Designing a minibinder for a DUF1934 domain-containing protein

The target is a DUF1934 domain-containing protein from Eubacteriales.

Target sequence: MIMDREILLGITGMQWEMMDDGEQKTEDAEAVEMLTSADYFFKNGKHYFVYDETSGSGRKIGKSKIKITGDRIVEIMKAGEMRGGLFFEKDKRTLTCYETPYGQLHFGVWTTGIDVDVKEDEILAEIRYRMEMEDKPMADCCVKIHACSKGEKSAQMVRELMEHQKQDLIKAE

Starting binder, the first template: MKELDAEEILEAARNIDDADVEEGPDRIRITVRSDDILEALRVLAELKKRLPADLSVRYAVKGPNPLFYYSPNASVSLDIKLN

Predicted structure:
Amino acid sequence: MIMDREILLGITGMQWEMMDDGEQKTEDAEAVEMLTSADYFFKNGKHYFVYDETSGSGRKIGKSKIKITGDRIVEIMKAGEMRGGLFFEKDKRTLTCYETPYGQLHFGVWTTGIDVDVKEDEILAEIRYRMEMEDKPMADCCVKIHACSKGEKSAQMVRELMEHQKQDLIKAE
Amino acid sequence: MKELDAEEILEAARNIDDADVEEGPDRIRITVRSDDILEALRVLAELKKRLPADLSVRYAVKGPNPLFYYSPNASVSLDIKLN
Repeated sequence: MIMDREILLGITGMQWEMMDDGEQKTEDAEAVEMLTSADYFFKNGKHYFVYDETSGSGRKIGKSKIKITGDRIVEIMKAGEMRGGLFFEKDKRTLTCYETPYGQLHFGVWTTGIDVDVKEDEILAEIRYRMEMEDKPMADCCVKIHACSKGEKSAQMVRELMEHQKQDLIKAE
Repeated sequence: MKELDAEEILEAARNIDDADVEEGPDRIRITVRSDDILEALRVLAELKKRLPADLSVRYAVKGPNPLFYYSPNASVSLDIKLN
């Protein structure tokens, strides 16, 4: 695998809201896409991605780190105004506590699947999990991570994001 | 919790932009929709300060949070237990 130290990181999150009995509603998934530059390194058999996070207003909140261990474990650590970590491992349930200036957020994460595809110049990961609040299911979630060296593939990722944002503006009417 | 406290909570929630209120027999849920999760938390934390200190309250987050600091469909809810 040959990836530059400076890479483009795309993260897509999808969520299907659940009813109290654990059944999904019939609505389509809610989806969010984020694109950011990240520092990549490979150490002790693990893939690390370090990137800055901003609020919706563009204010820097802090740094975040994604760590991928083989095709089994993904960890996401936030440092800044929202502090905490997510730990994903198939069939594991973890409790997460995020600290913010306005209080603590507590939720459970039950990981139902992880797929990781390490290619020569990119890494693709998909994490499927269920969010729980006080032992009640809240949502099924899918997060897709796409890291690639800057070049043709990253330029295409930027173009695709711009196209989605353009269509969202048109649909607002 | 007194009936007047419930009405006060409902009145304060009406002043919050992009908020929904769900009133049940033993709880009130106030959901703030925002592209900025921290801003939604700030708004609900201000509301929480107006509540009696002995009320049982908790937050819930919806969306592919916490990987995203902004999301068009994210929301934060404050659950207020009335007993």

All structures and binding changes described here are computed, not measured in the lab.

Step 1. What does R58S, in the binder's third strand, do? Prediction: The design ranks about the same, and the template stays. R58 forms a salt bridge with target E134, which serine only grazes. A hydrogen bond appears between binder Y59 and the backbone of target Y102, so the bridge may be either dispensable or compensated.

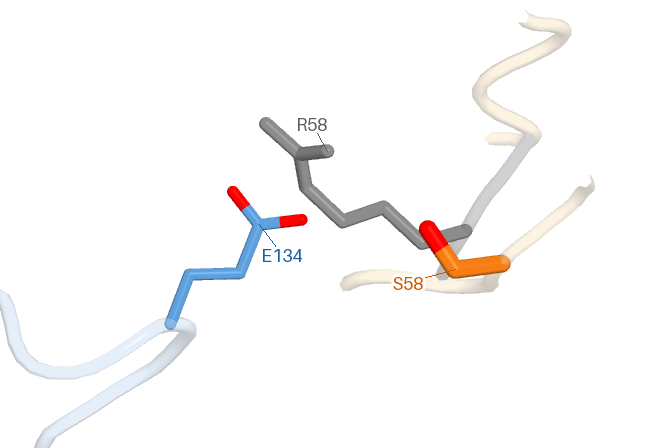
R58S beside target E134, with the old side chain gray, the new one orange and target residues blue. Here and below, any dashes link polar atoms that lie close in one sampled model; the description keeps to bonds found in a majority of the models.

Step 2. How do the loop edits D36K, Y69K and N73R fare together? Prediction: They are expected to hurt and are dropped. Binder Y69 rests against target E53, I61, K78 and M82, whereas binder D36 and N73 make little contact. Putting a charge in place of the ring might be costly, but the new pose is too uncertain to show this, and no edit is isolated.

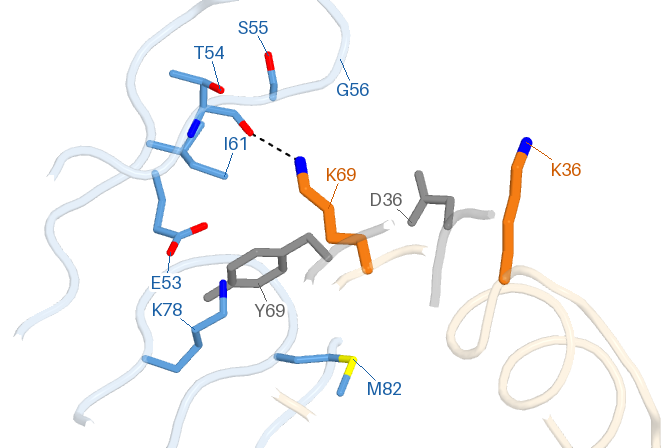
Y69K and D36K with target E53, S55, G56, I61, K78 and M82.

Step 3. What follows from G63Q, just after the third strand? Prediction: Expected affinity is about level, and the template keeps glycine. Either residue makes a backbone hydrogen bond to target Q15, an interaction that needs no particular side chain.

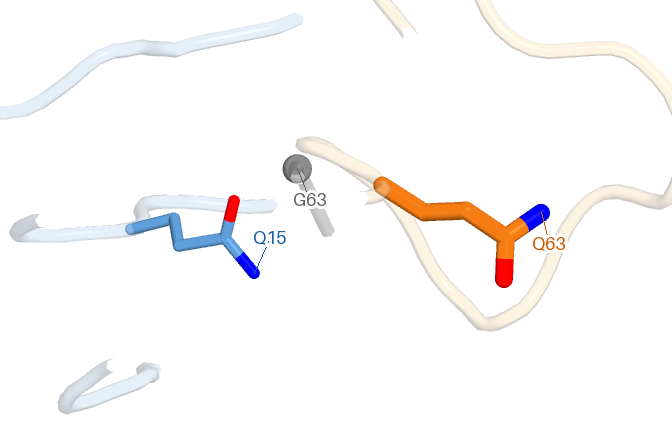
G63Q with target Q15.

Step 4. How does the strand edit R58Q compare with the template? Prediction: It ranks similarly and is not kept. Glutamine gives up the salt bridge and hardly reaches target E134. Together with serine, it suggests that this charge pair contributes little.

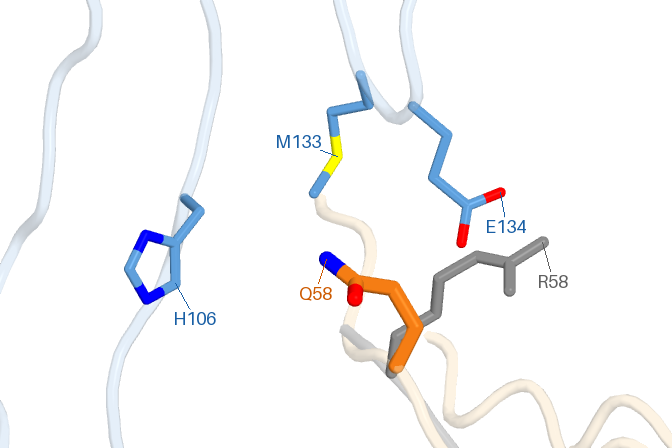
R58Q with target H106, M133 and E134.

Step 5. What is the effect of combining the loop edits G63R, Y70L and N73S? Prediction: The design ranks worse, so the template stands. Beforehand, binder G63 bonds to target Q15, binder Y70 lies against target G56, and binder N73 skims target E30. The variant cannot be placed reliably, leaving the cause unexplained.

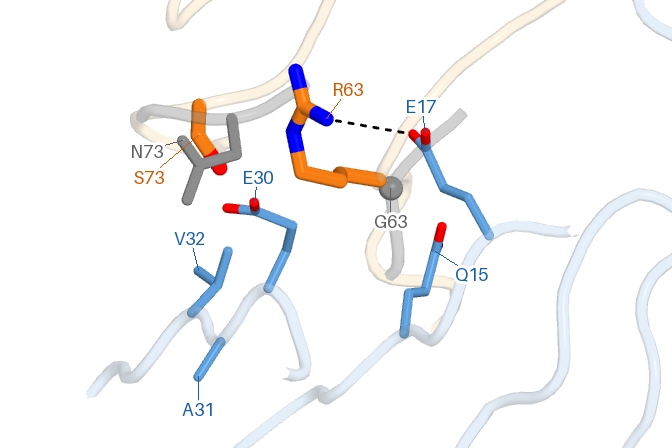
G63R and N73S with target Q15, E17, E30, A31 and V32.

Step 6. What happens with the loop edit F68T? Prediction: It is computed to be roughly neutral, and F68 stays. The ring covers target I11, G13, V32 and M34, while the smaller threonine makes only glancing contacts. New packing by binder N65 on target G13 and binder P72 on target V32 may offset the loss.

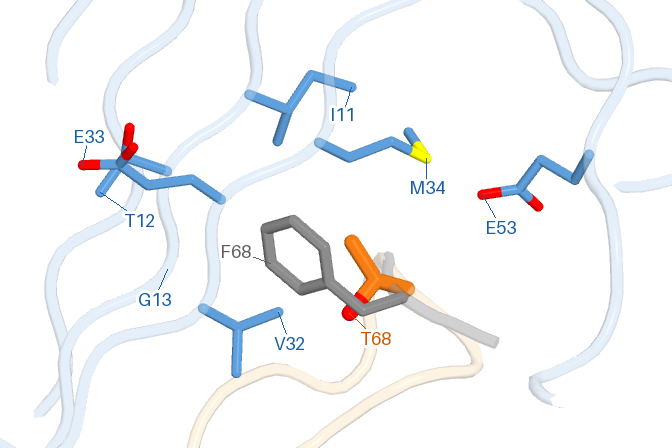
F68T with target I11, G13, V32, M34 and E53.

Step 7. How does the loop edit P64M fare? Prediction: The design is expected to be a far stronger binder and becomes the template. Proline sits on target V32, whereas methionine lies against target F107 and M131 and makes a backbone hydrogen bond to target Q15. The backbone of binder G63 also gains a bond to target E17. A flexible, nonpolar side chain probably suits this hydrophobic patch, and removing proline frees a backbone NH for hydrogen bonding.

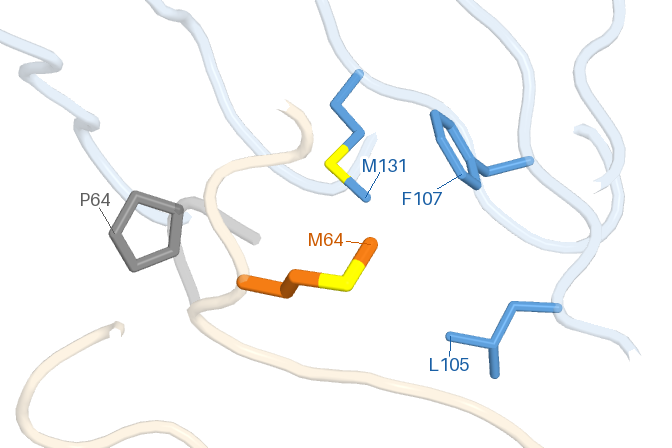
P64M, with the old binder laid onto the new pose, beside target L105, F107 and M131.

Step 8. What does F68R do in this loop? Prediction: It is computed to be unfavorable and is discarded. Arginine keeps contact with target M34 and forms hydrogen bonds involving target E33 and E53, but loses the ring's packing against target I11 and V32. Since threonine is tolerated in step 6, albeit on another template, the trouble may be a charge beside a nonpolar surface.

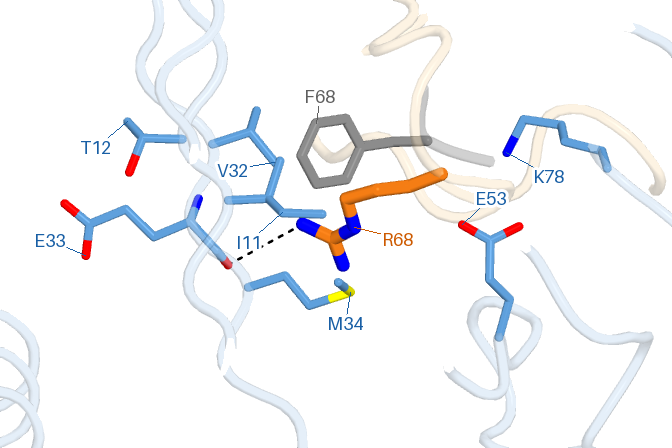
F68R with target I11, V32, E33, M34 and E53.

Step 9. What comes of V61A and K62R in the third strand, together with Y69P in the loop? Prediction: The design ranks better, and all three edits enter the template. Alanine loosens valine's contacts with target L105 and M133. Where lysine hardly engages, arginine reaches target M138 and hydrogen bonds to the backbone of target M18. Proline retains tyrosine's contacts with target E53 and I61 but not with K78 and M82. Binder P66 also gains target M131. The credit cannot be assigned to any one edit.

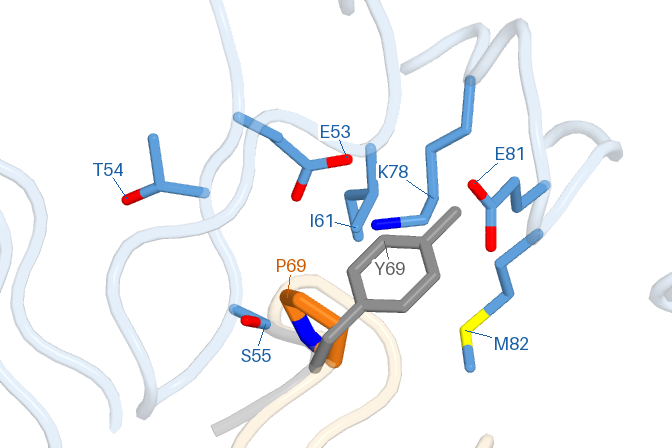
Y69P with target E53, I61, K78 and M82.

Step 10. How does the loop edit F68R fare on this template? Prediction: The design is expected to be a far weaker binder, and F68 remains. Arginine touches target V32 and bonds to the backbone of target E33, but surrenders packing against target I11, G13 and M34. Again, a polar bond seems a poor return for bringing charge onto a hydrophobic patch.

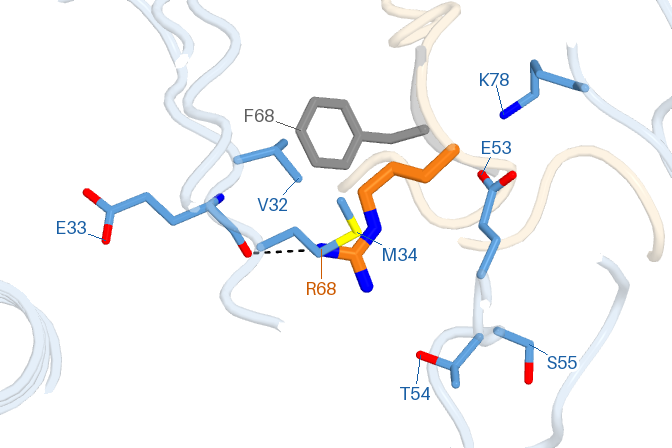
F68R with target V32, E33, M34, E53 and K78.

Step 11. What is the result of A60T, in the third strand? Prediction: The ranking hardly moves, and alanine stays. Threonine lies against target E134 instead of M133, while binder A61 picks up target M133, so the contacts appear mostly redistributed.

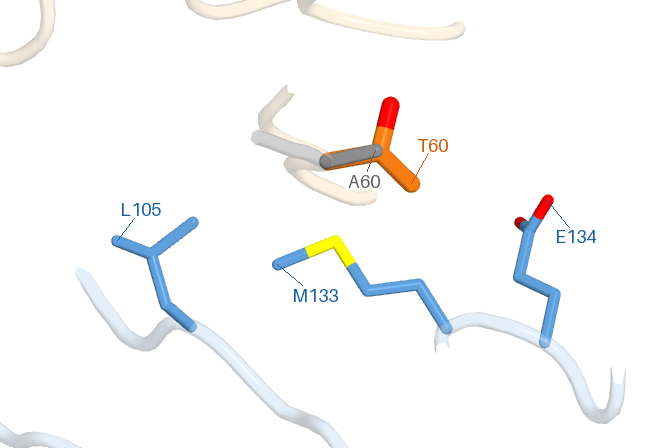
A60T with target L105, M133 and E134.

Step 12. What does the loop edit S71T do? Prediction: Predicted affinity is lower, so the template keeps serine. Serine has no stable contact and threonine merely brushes target Q15, but the backbone hydrogen bond from binder M64 to that residue disappears. The branched side chain may disturb the loop's shape.

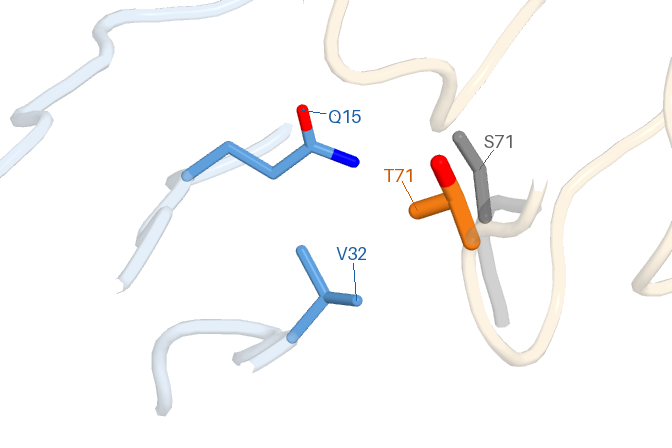
S71T with target Q15 and V32.

Step 13. How does the loop edit F68M compare? Prediction: It ranks about level and is not adopted. Like the ring, methionine covers target I11, V32 and M34, with target E33 replacing G13 among its contacts. A nonpolar side chain apparently serves here without being aromatic.

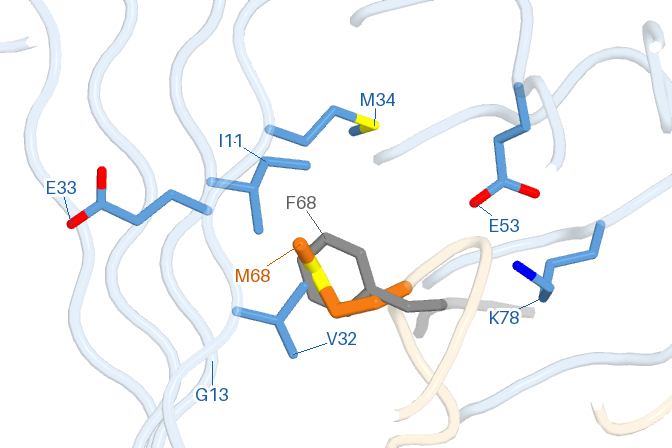
F68M with target I11, G13, V32, E33 and M34.

Step 14. What follows from R29K, in the second strand? Prediction: It is expected to make little difference, and the template is unchanged. Arginine only grazes target E134 here, and lysine finds no lasting partner, consistent with a peripheral position.

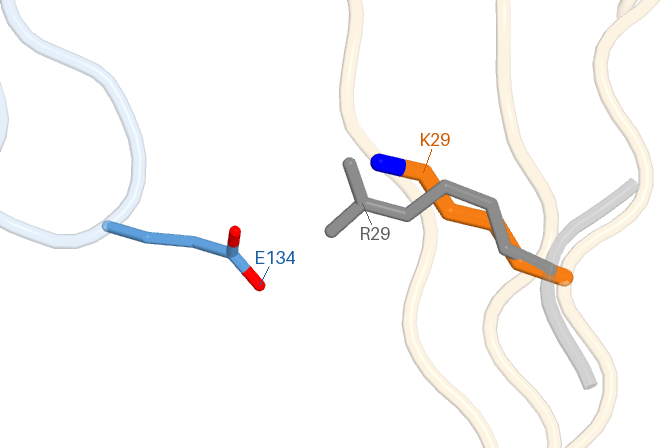
R29K with target E134.

Step 15. What happens with the loop edit Y70W? Prediction: Computed affinity is much the same, so tyrosine stays. The larger ring keeps contact with target G56 and adds target V32, but the extra packing brings no evident benefit.

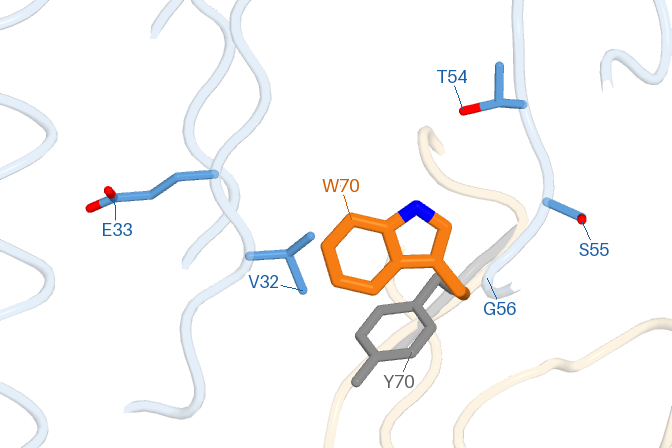
Y70W with target V32, E33, T54, S55 and G56.

Step 16. What is the effect of L41M, in the second helix? Prediction: It is expected to help and joins the template. Methionine preserves leucine's contacts with target T100, Y102 and L105 and also reaches target G103. Binder Y59 now rests on target Y102, and binder A60 on target E134. The longer, unbranched chain may fit this surface more closely.

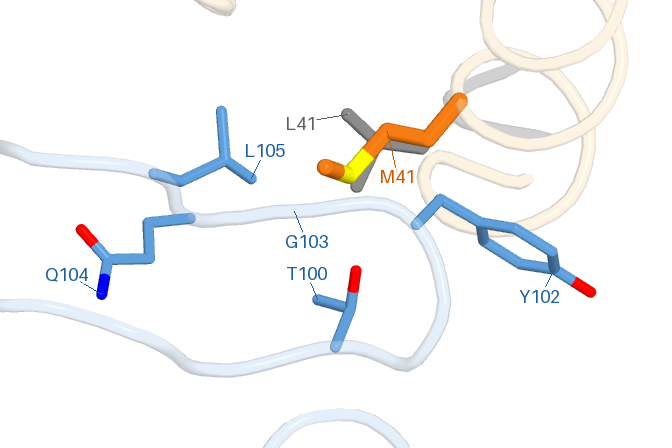
L41M with target T100, Y102, G103, Q104 and L105.

Step 17. How does A60L, in the third strand, fare? Prediction: It ranks alongside the template and is left out. Leucine adds target M133 to alanine's contact with target E134. As with threonine, extra bulk seems tolerated but unrewarded.

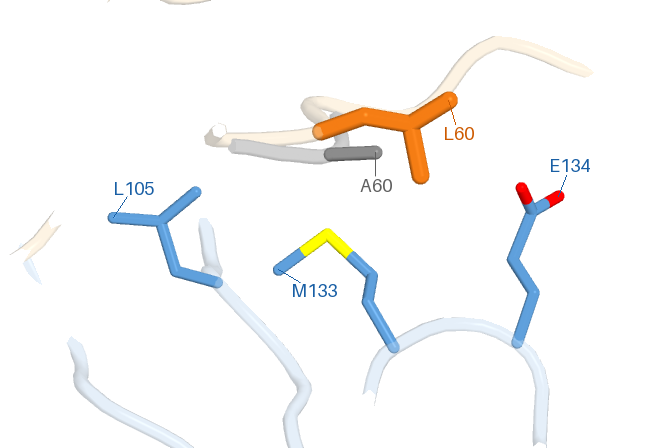
A60L with target L105, M133 and E134.

Step 18. What does the loop edit N73R do alone? Prediction: It is computed to be about neutral, and asparagine stays. A hydrogen bond to target E30 becomes a salt bridge, and the backbone bond to target Q15 passes from binder M64 to G63. This hints that the other edits account for step 2, although the template differs.

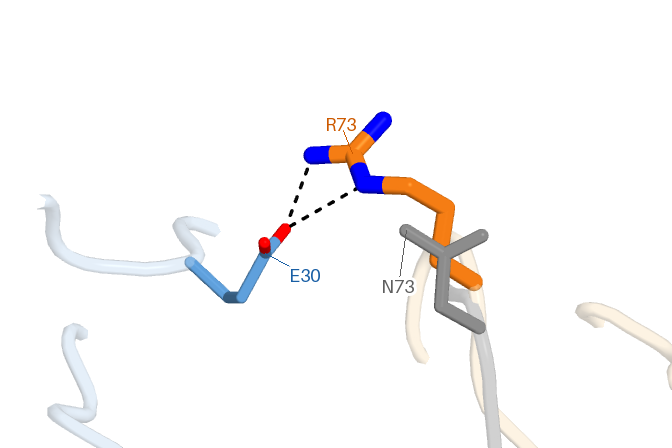
N73R with target E30.

The best design is the template from step 16, carrying L41M, V61A, K62R, P64M and Y69P. It ranks far better than the start, and its interface is predicted with confidence.

Final sequence: MKELDAEEILEAARNIDDADVEEGPDRIRITVRSDDILEAMRVLAELKKRLPADLSVRYAARGMNPLFPYSPNASVSLDIKLN

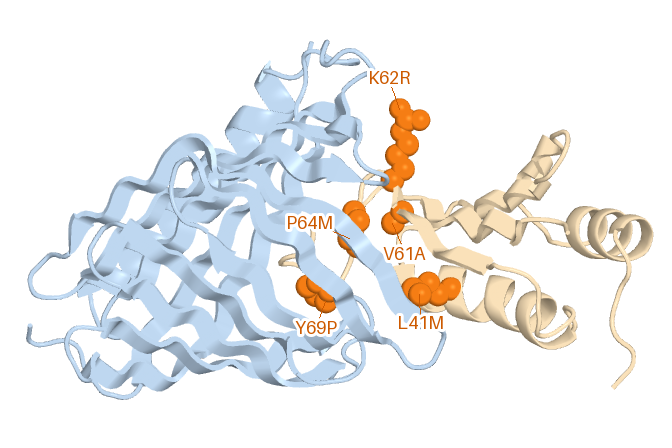
The final complex, with the target pale blue, the binder pale orange and side chains that differ from the start as orange spheres.

What does this target want from a binder? The predictions favor a largely nonpolar loop laid across the target's strands. Methionine at binder position 64, against target F107 and M131, gives the largest computed gain. Binder P66 and L67 cover the hydrophobic surface around target L86, while binder position 68 suits phenylalanine or methionine against target I11, V32 and M34. The second helix supplies another contact area around target Y102, through binder L38, M41, R42 and A45, with methionine preferred to leucine at 41. Binder A61, R62 and P69 are supported only as a set.

The predictions disfavor arginine at binder position 68, threonine at 71, and the combinations in steps 2 and 5. Keeping a backbone hydrogen bond to target Q15 may also matter. They show little reward for salt bridges from binder positions 58 and 73, or for more bulk at 60 and 70.